# Side-chain changes in a nanobody against ketopantoate hydroxymethyltransferase

The target is ketopantoate hydroxymethyltransferase from Paenibacillus.

Target sequence: MITTKYLQEVAAYTDRRIAKVTLNGSYDITTFTVKKVSTSTIELEYMIKAADINAVSLLQLKASNGDIISSNEVYIPVIADTVIKQFIEVKGV

Starting nanobody, numbered sequentially along the chain: QLQLVESGGGLVQAGGSMRLSCAASRNIDKDFEGWHRQAPGKQRELVAKIYGDLWMYADSVKGRFTISRDNTKNTVYLQMNSLKVEDTAVYYCAAFVIGQKTEYWGQGTQVTVSS

All structures and effects here come from comparing computed complexes, and none is measured.

## Step 1: p.Trp55Thr

In the binder's CDR2, Trp55 forms a backbone hydrogen bond with target Lys85 and rests against target Phe87. The predicted effect of p.Trp55Thr on binding is severely detrimental. The variant cannot be placed reliably on the target, perhaps because threonine is too small to cover the phenyl ring. The starting design remains the incumbent, the best so far.

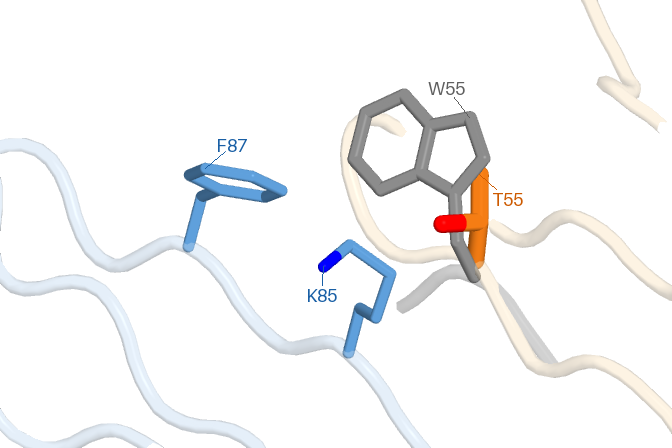
The p.Trp55Thr variant laid onto the earlier pose, with the old side chain gray, the new one orange, and target Lys85 and Phe87 blue. Dashes in these pictures mark polar contacts in a single prediction; the text counts only contacts that most of the models share.

## Step 2: p.Asp53Asn

Binder Asp53, also in CDR2, touches target Phe87 and pairs with its backbone. With p.Asp53Asn, the predicted affinity for the target rises. Asparagine keeps both contacts and adds a hydrogen bond to the same backbone, although the gain may owe more to removing a charge beside a nonpolar ring. The change is carried forward.

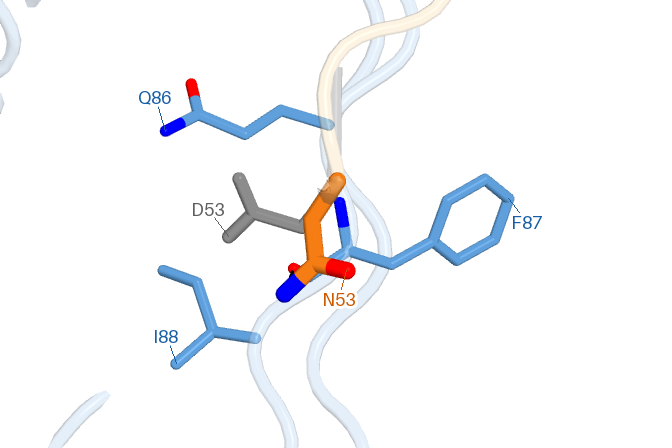
The p.Asp53Asn change beside target Gln86, Phe87 and Ile88.

## Step 3: p.Phe32Val and p.Met56Ile

Binder Phe32, in CDR1, lies against target Val74 and Tyr75, while Met56 in CDR2 meets target Ile76 and Ile84. In the variant with p.Phe32Val and p.Met56Ile, modelled recognition of the target is better.

Binder Ile56 keeps methionine's partners, but Val32 finds no lasting contact, and Phe96 in CDR3 parts from target Tyr75. A better fit at position 56 may outweigh these losses, though this step alone cannot separate the changes. Both enter the incumbent.

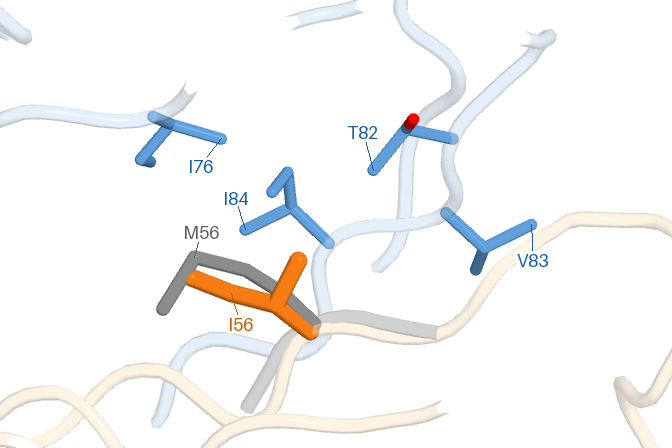
The p.Met56Ile change among target Ile76, Thr82, Val83 and Ile84.

## Step 4: p.Val32Phe

The incumbent's Val32 has no consistent partner on the target. Following p.Val32Phe, the complex shows improved predicted binding. The restored ring meets target Val74 and Tyr75, and binder Phe96 regains Tyr75, suggesting that the two phenylalanines work as a cluster.

This new incumbent differs from that of step 2 only by p.Met56Ile, which isolates that change as favorable. Isoleucine is less flexible than methionine and favors an extended backbone, which probably suits pairing with the target's strand.

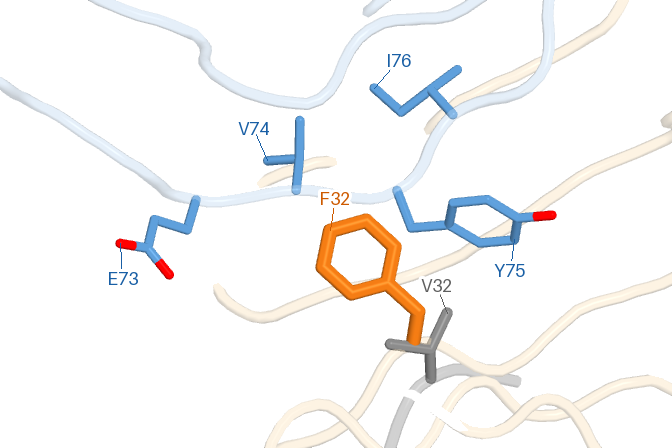
The p.Val32Phe change beside target Val74, Tyr75 and Ile76.

## Step 5: p.Tyr51Gln

Tyr51 in the binder's CDR2 leans on target Val74. The p.Tyr51Gln variant is predicted to bind the target about as well as the incumbent. Glutamine preserves that contact and adds a hydrogen bond to the backbone of target Glu73. The bond may merely repay the cost of taking the amide out of water. The binder keeps Tyr51.

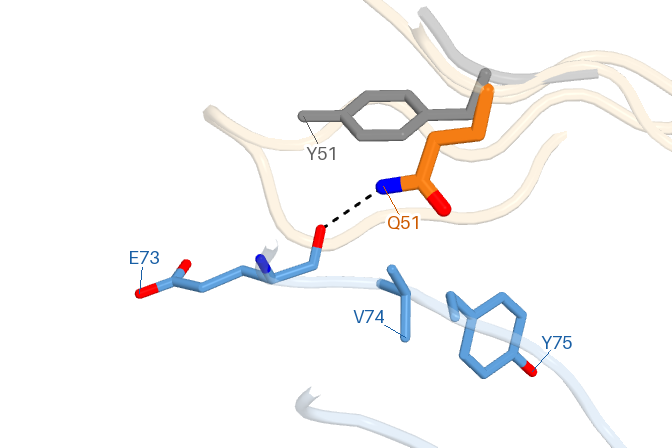
The p.Tyr51Gln change with target Glu73, Val74 and Tyr75.

## Step 6: p.Tyr57Arg

Binder Tyr57, in CDR2, pairs with the backbone of target Val83 and lies along target Lys85. The computed effect of p.Tyr57Arg on binding is detrimental. Arginine holds the backbone bond and forms a salt bridge with target Glu45, but gives up the lysine contact. An exposed ion pair seems to be worth less here than a broad ring against lysine's hydrocarbon stem. The incumbent stands.

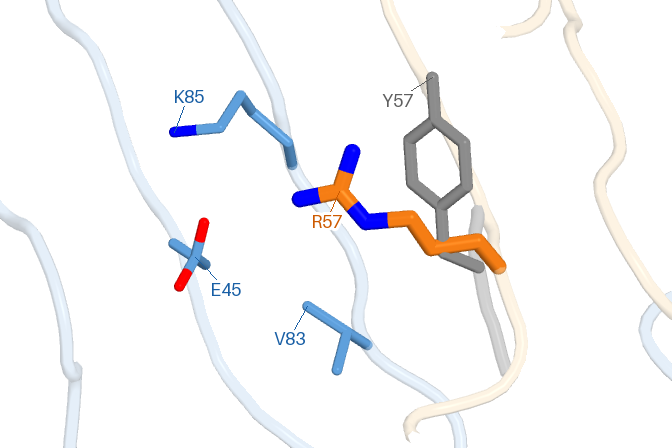
The p.Tyr57Arg change with target Glu45, Val83 and Lys85.

## Step 7: p.Tyr51Phe and p.Trp55Ser

Binder Tyr51 touches target Val74, and binder Trp55 engages target Lys85 and Phe87. With p.Tyr51Phe and p.Trp55Ser, the expected affinity falls steeply, and neither is kept.

Binder Phe51 still reaches the valine, whereas Ser55 retains only the backbone bond. Elsewhere, binder Lys49 loses its hydrogen bond to the backbone of target Tyr75, and binder Asp59 separates from target Val83. Removal of the indole is the likelier cause, but the changes are not tested apart.

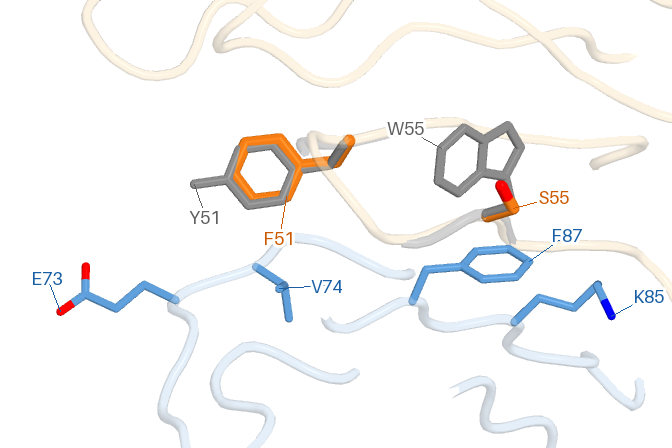
The p.Tyr51Phe and p.Trp55Ser changes with target Glu73, Val74, Lys85 and Phe87.

## Step 8: p.Leu54Thr and p.Trp55Glu

In CDR2, binder Leu54 sits against target Gln86, between the Lys85 and Phe87 that binder Trp55 contacts. In the variant with p.Leu54Thr and p.Trp55Glu, predicted recognition is far poorer. No dependable binding arrangement emerges. Trading two hydrophobic side chains for a polar and a charged one plausibly strips the paired strands of their support. Both changes are dropped.

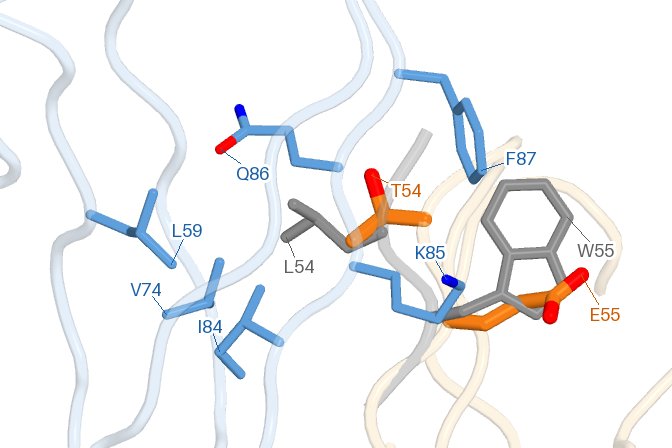
The variant with p.Leu54Thr and p.Trp55Glu laid onto the earlier pose, near target Lys85, Gln86 and Phe87.

## Step 9: p.Leu54Asn

Here binder Leu54, the partner of target Gln86, changes alone. Following p.Leu54Asn, the modelled complex shows greatly impaired binding. Its geometry is too uncertain to assign contacts. Since asparagine is close to leucine in shape, its polarity is the probable liability. Leucine stays.

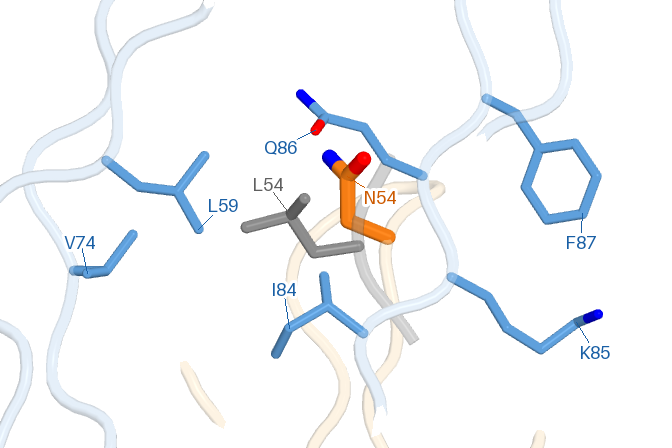
The p.Leu54Asn variant superimposed on the earlier pose, near target Leu59, Val74, Ile84 and Gln86.

## Step 10: p.Phe32Met and p.Ile56Tyr

Binder Phe32 covers target Val74 and Tyr75, and binder Ile56 fits against target Ile76 and Ile84. The variant with p.Phe32Met and p.Ile56Tyr is predicted to bind far worse. It has no well-defined position on the target. Tyrosine may crowd the target's isoleucines and methionine may loosen the aromatic cluster, but their shares of the loss are unknown. Neither is retained.

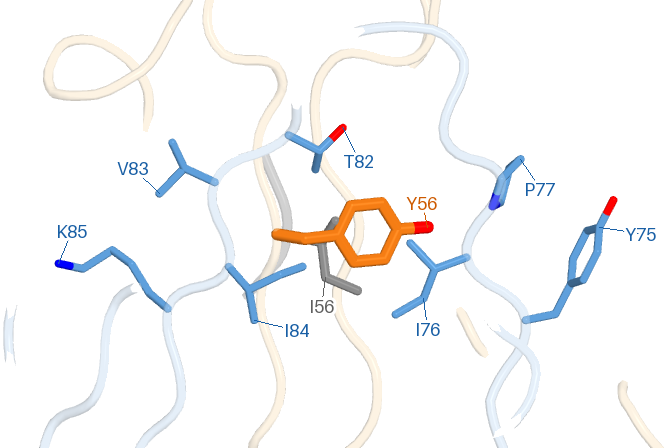
The p.Ile56Tyr change among target Ile76, Pro77, Thr82 and Ile84.

## Step 11: p.Ile56Val and p.Phe96Ile

Binder Ile56 contacts target Ile76 and Ile84, while Phe96 in CDR3 meets target Tyr75. The joint effect of p.Ile56Val and p.Phe96Ile on predicted binding is detrimental. Both smaller residues keep the same partners, so the contacts do not explain the decline. Looser packing at either site is possible. The incumbent is unchanged.

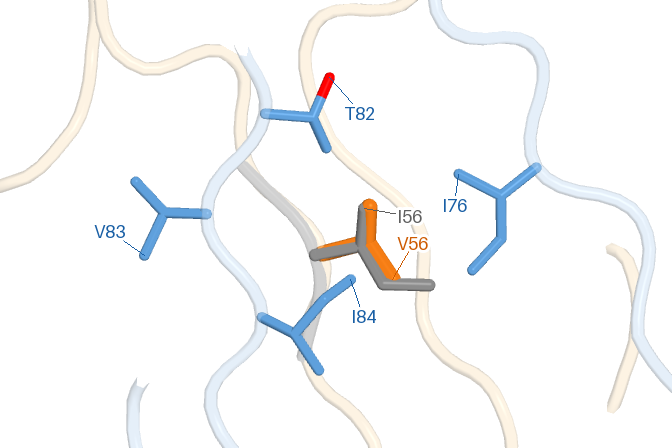
The p.Ile56Val change beside target Ile76 and Ile84.

## Step 12: p.Tyr57His

Binder Tyr57 bonds to the backbone of target Val83 and flanks target Lys85. With p.Tyr57His, the computed affinity falls. Histidine maintains both interactions and also presses against the valine, which loses its contact with Lys62 of the binder's framework. The smaller, more polar ring may cover this surface less well. Tyrosine remains.

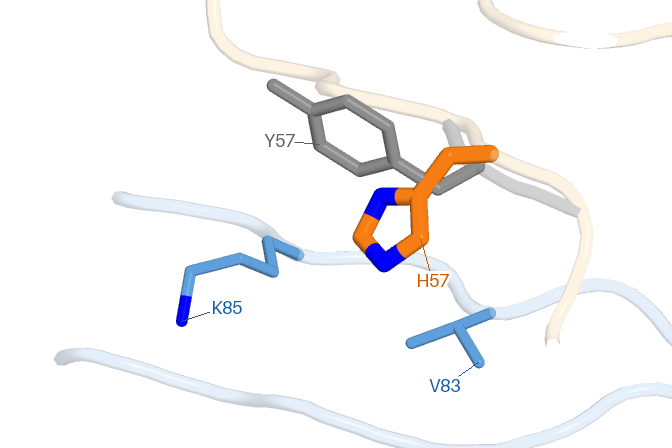
The p.Tyr57His change with target Val83 and Lys85.

## Step 13: p.Asn53Gly

Binder Asn53 touches target Phe87 and bonds to its backbone through both main chain and side chain. In the p.Asn53Gly variant, predicted recognition is essentially intact. Only the bond between backbones survives, and binder Phe32 loses touch with target Tyr75. The amide thus appears dispensable, supporting the idea that its advantage over aspartate lies in being uncharged. The incumbent keeps Asn53.

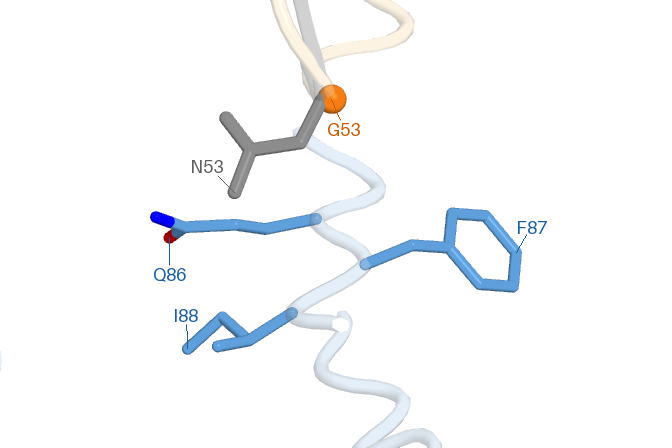
The p.Asn53Gly change beside target Gln86, Phe87 and Ile88.

## Step 14: p.Leu54Ile and p.Tyr57His

Binder Leu54 adjoins target Gln86, and binder Tyr57 engages target Val83 and Lys85. Following p.Leu54Ile and p.Tyr57His, the complex shows impaired predicted binding, and both are set aside.

Binder Ile54 touches target Asn72 as well as Gln86. Binder His57 keeps only its backbone bond, and binder Asn53 no longer rests against target Phe87. Histidine alone gives a comparable setback, so isoleucine may be tolerated, but it offers no rescue.

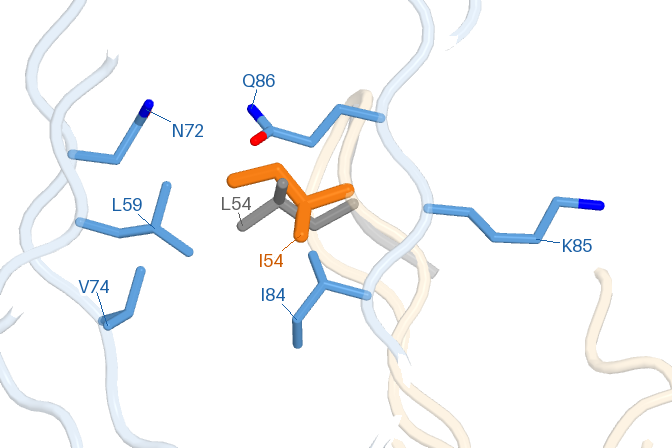
The p.Leu54Ile change among target Leu59, Asn72, Val74 and Gln86.

## Step 15: p.Leu54Tyr and p.Ile56Trp

Binder Leu54 meets target Gln86, and binder Ile56 nestles against target Ile76 and Ile84. The variant with p.Leu54Tyr and p.Ile56Trp is expected to bind much worse. Its placement on the target is unresolved. Alternate residues of a strand point the same way, so two bulky rings on one face may hold the backbones apart. The incumbent stands.

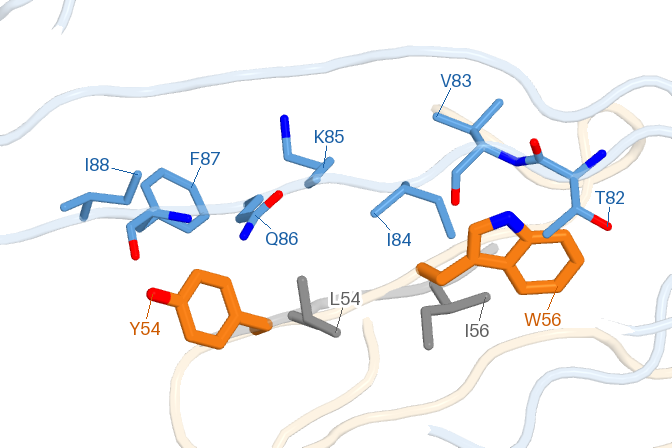
The variant with p.Leu54Tyr and p.Ile56Trp laid onto the earlier pose, along target Thr82 to Ile88.

## Step 16: p.Trp55Thr

This change recurs in a binder now carrying Asn53 and Ile56, where Trp55 still pairs with target Lys85 and covers target Phe87. The predicted effect of p.Trp55Thr is again strongly detrimental, and it is not kept.

This time the contacts can be read: threonine preserves the backbone bond but loses the phenyl ring, while binder Phe32 gains a contact with target Ile76. Backbone pairing apparently cannot make up for the missing aromatic packing.

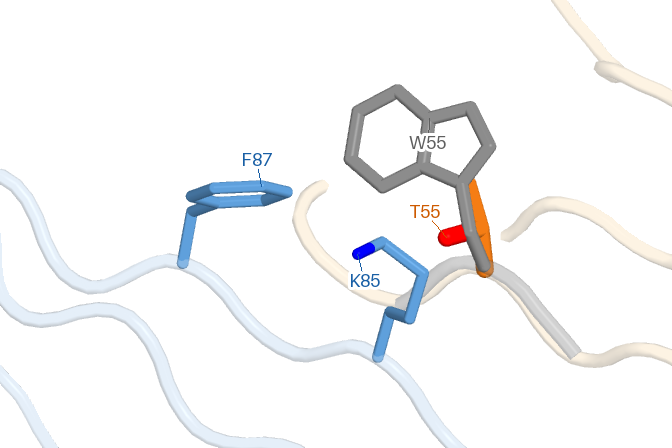
The p.Trp55Thr change beside target Lys85 and Phe87.

## Step 17: p.Leu54Thr

Binder Leu54 lies against target Gln86. With p.Leu54Thr alone, the modelled affinity falls. Threonine still touches the glutamine but offers less nonpolar surface. Its methyl group and preference for strands may explain why the penalty is milder than with asparagine. Leucine is retained.

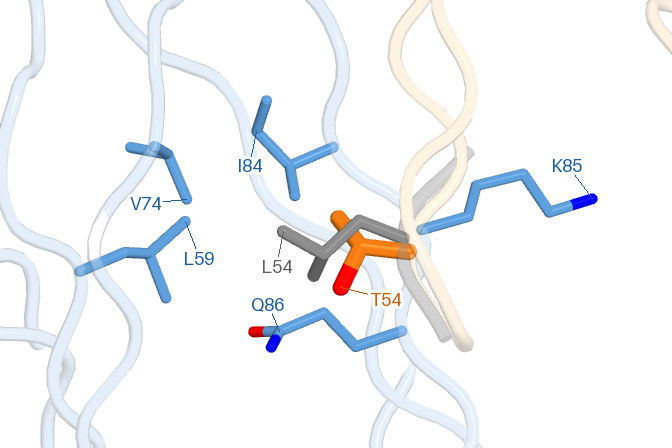
The p.Leu54Thr change among target Leu59, Val74, Ile84 and Gln86.

## Step 18: p.Asn53Glu and p.Trp55Thr

Binder Asn53 and Trp55 both touch target Phe87, and bond to the backbones of target Phe87 and Lys85 respectively. In the variant with p.Asn53Glu and p.Trp55Thr, computed recognition is far poorer.

Binder Glu53 keeps the packing and backbone pairing but lacks asparagine's extra hydrogen bond, and Thr55 holds only its backbone bond. Threonine alone produces a large loss, so the effect of glutamate cannot be judged. Neither change goes forward.

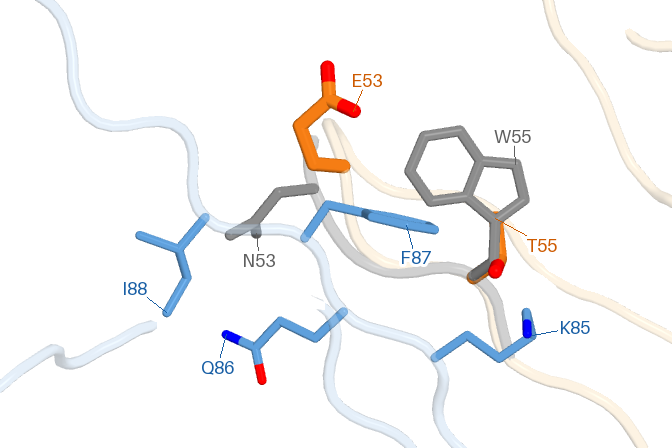
The p.Asn53Glu and p.Trp55Thr changes along target Lys85 to Ile88.

## Step 19: p.Ala58Asn

Ala58 in the binder's CDR2 only grazes target Asp81 and Thr82. Following p.Ala58Asn, the complex shows about the same predicted binding. Asparagine brushes target Ala80 and Asp81, probably burying too little surface to matter. The incumbent keeps alanine.

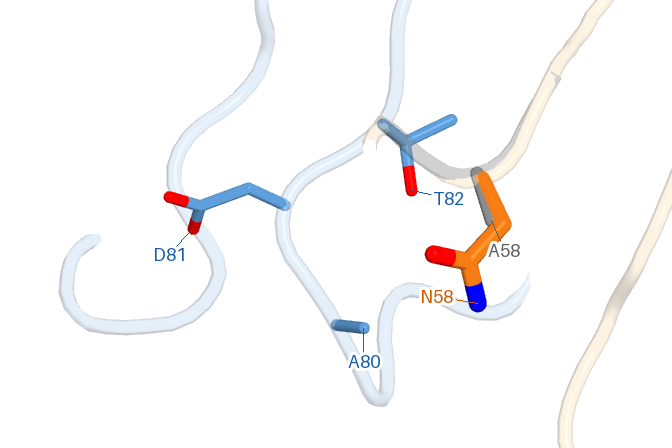
The p.Ala58Asn change near target Ala80, Asp81 and Thr82.

## The design with p.Asp53Asn and p.Met56Ile

The best design overall is the incumbent from step 4. It carries p.Asp53Asn and p.Met56Ile, has a confidently modelled interface, and is predicted to bind far better than the starting nanobody.

Final sequence: QLQLVESGGGLVQAGGSMRLSCAASRNIDKDFEGWHRQAPGKQRELVAKIYGNLWIYADSVKGRFTISRDNTKNTVYLQMNSLKVEDTAVYYCAAFVIGQKTEYWGQGTQVTVSS

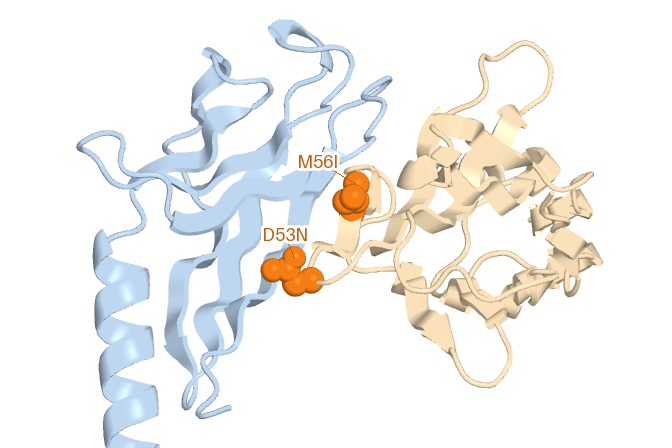
The whole final complex, with the target pale blue, the binder pale orange, and the side chains from p.Asp53Asn and p.Met56Ile as orange spheres.

## What the target asks of a binder

The predictions favor a binder that pairs along the target's strand, with binder residues 53, 55, 57 and 59 bonding to the backbones of target Phe87, Lys85, Val83 and, in the adjoining loop, Asp81. Along this stretch they favor an uncharged residue at 53, leucine at 54, tryptophan at 55 over target Phe87, isoleucine at 56 against target Ile76 and Ile84, and tyrosine at 57 along target Lys85.

Beside the strand, the preferred design sets binder Phe32 and Phe96 against target Tyr75. It also has a salt bridge from binder Lys62 to target Glu45, and hydrogen bonds from binder Lys49 and Glu103 to target Tyr75, although no step changes those residues. Binder positions 51 and 58 each accept an amide with little predicted effect.

The predictions argue most strongly against small or polar replacements for binder Trp55 and against asparagine at 54. Large aromatics at 54 and 56 also look unfavorable, though they appear only in paired changes. An added hydrogen bond or salt bridge is no assurance of better predicted binding on this surface, where well-fitted nonpolar side chains seem to count for more.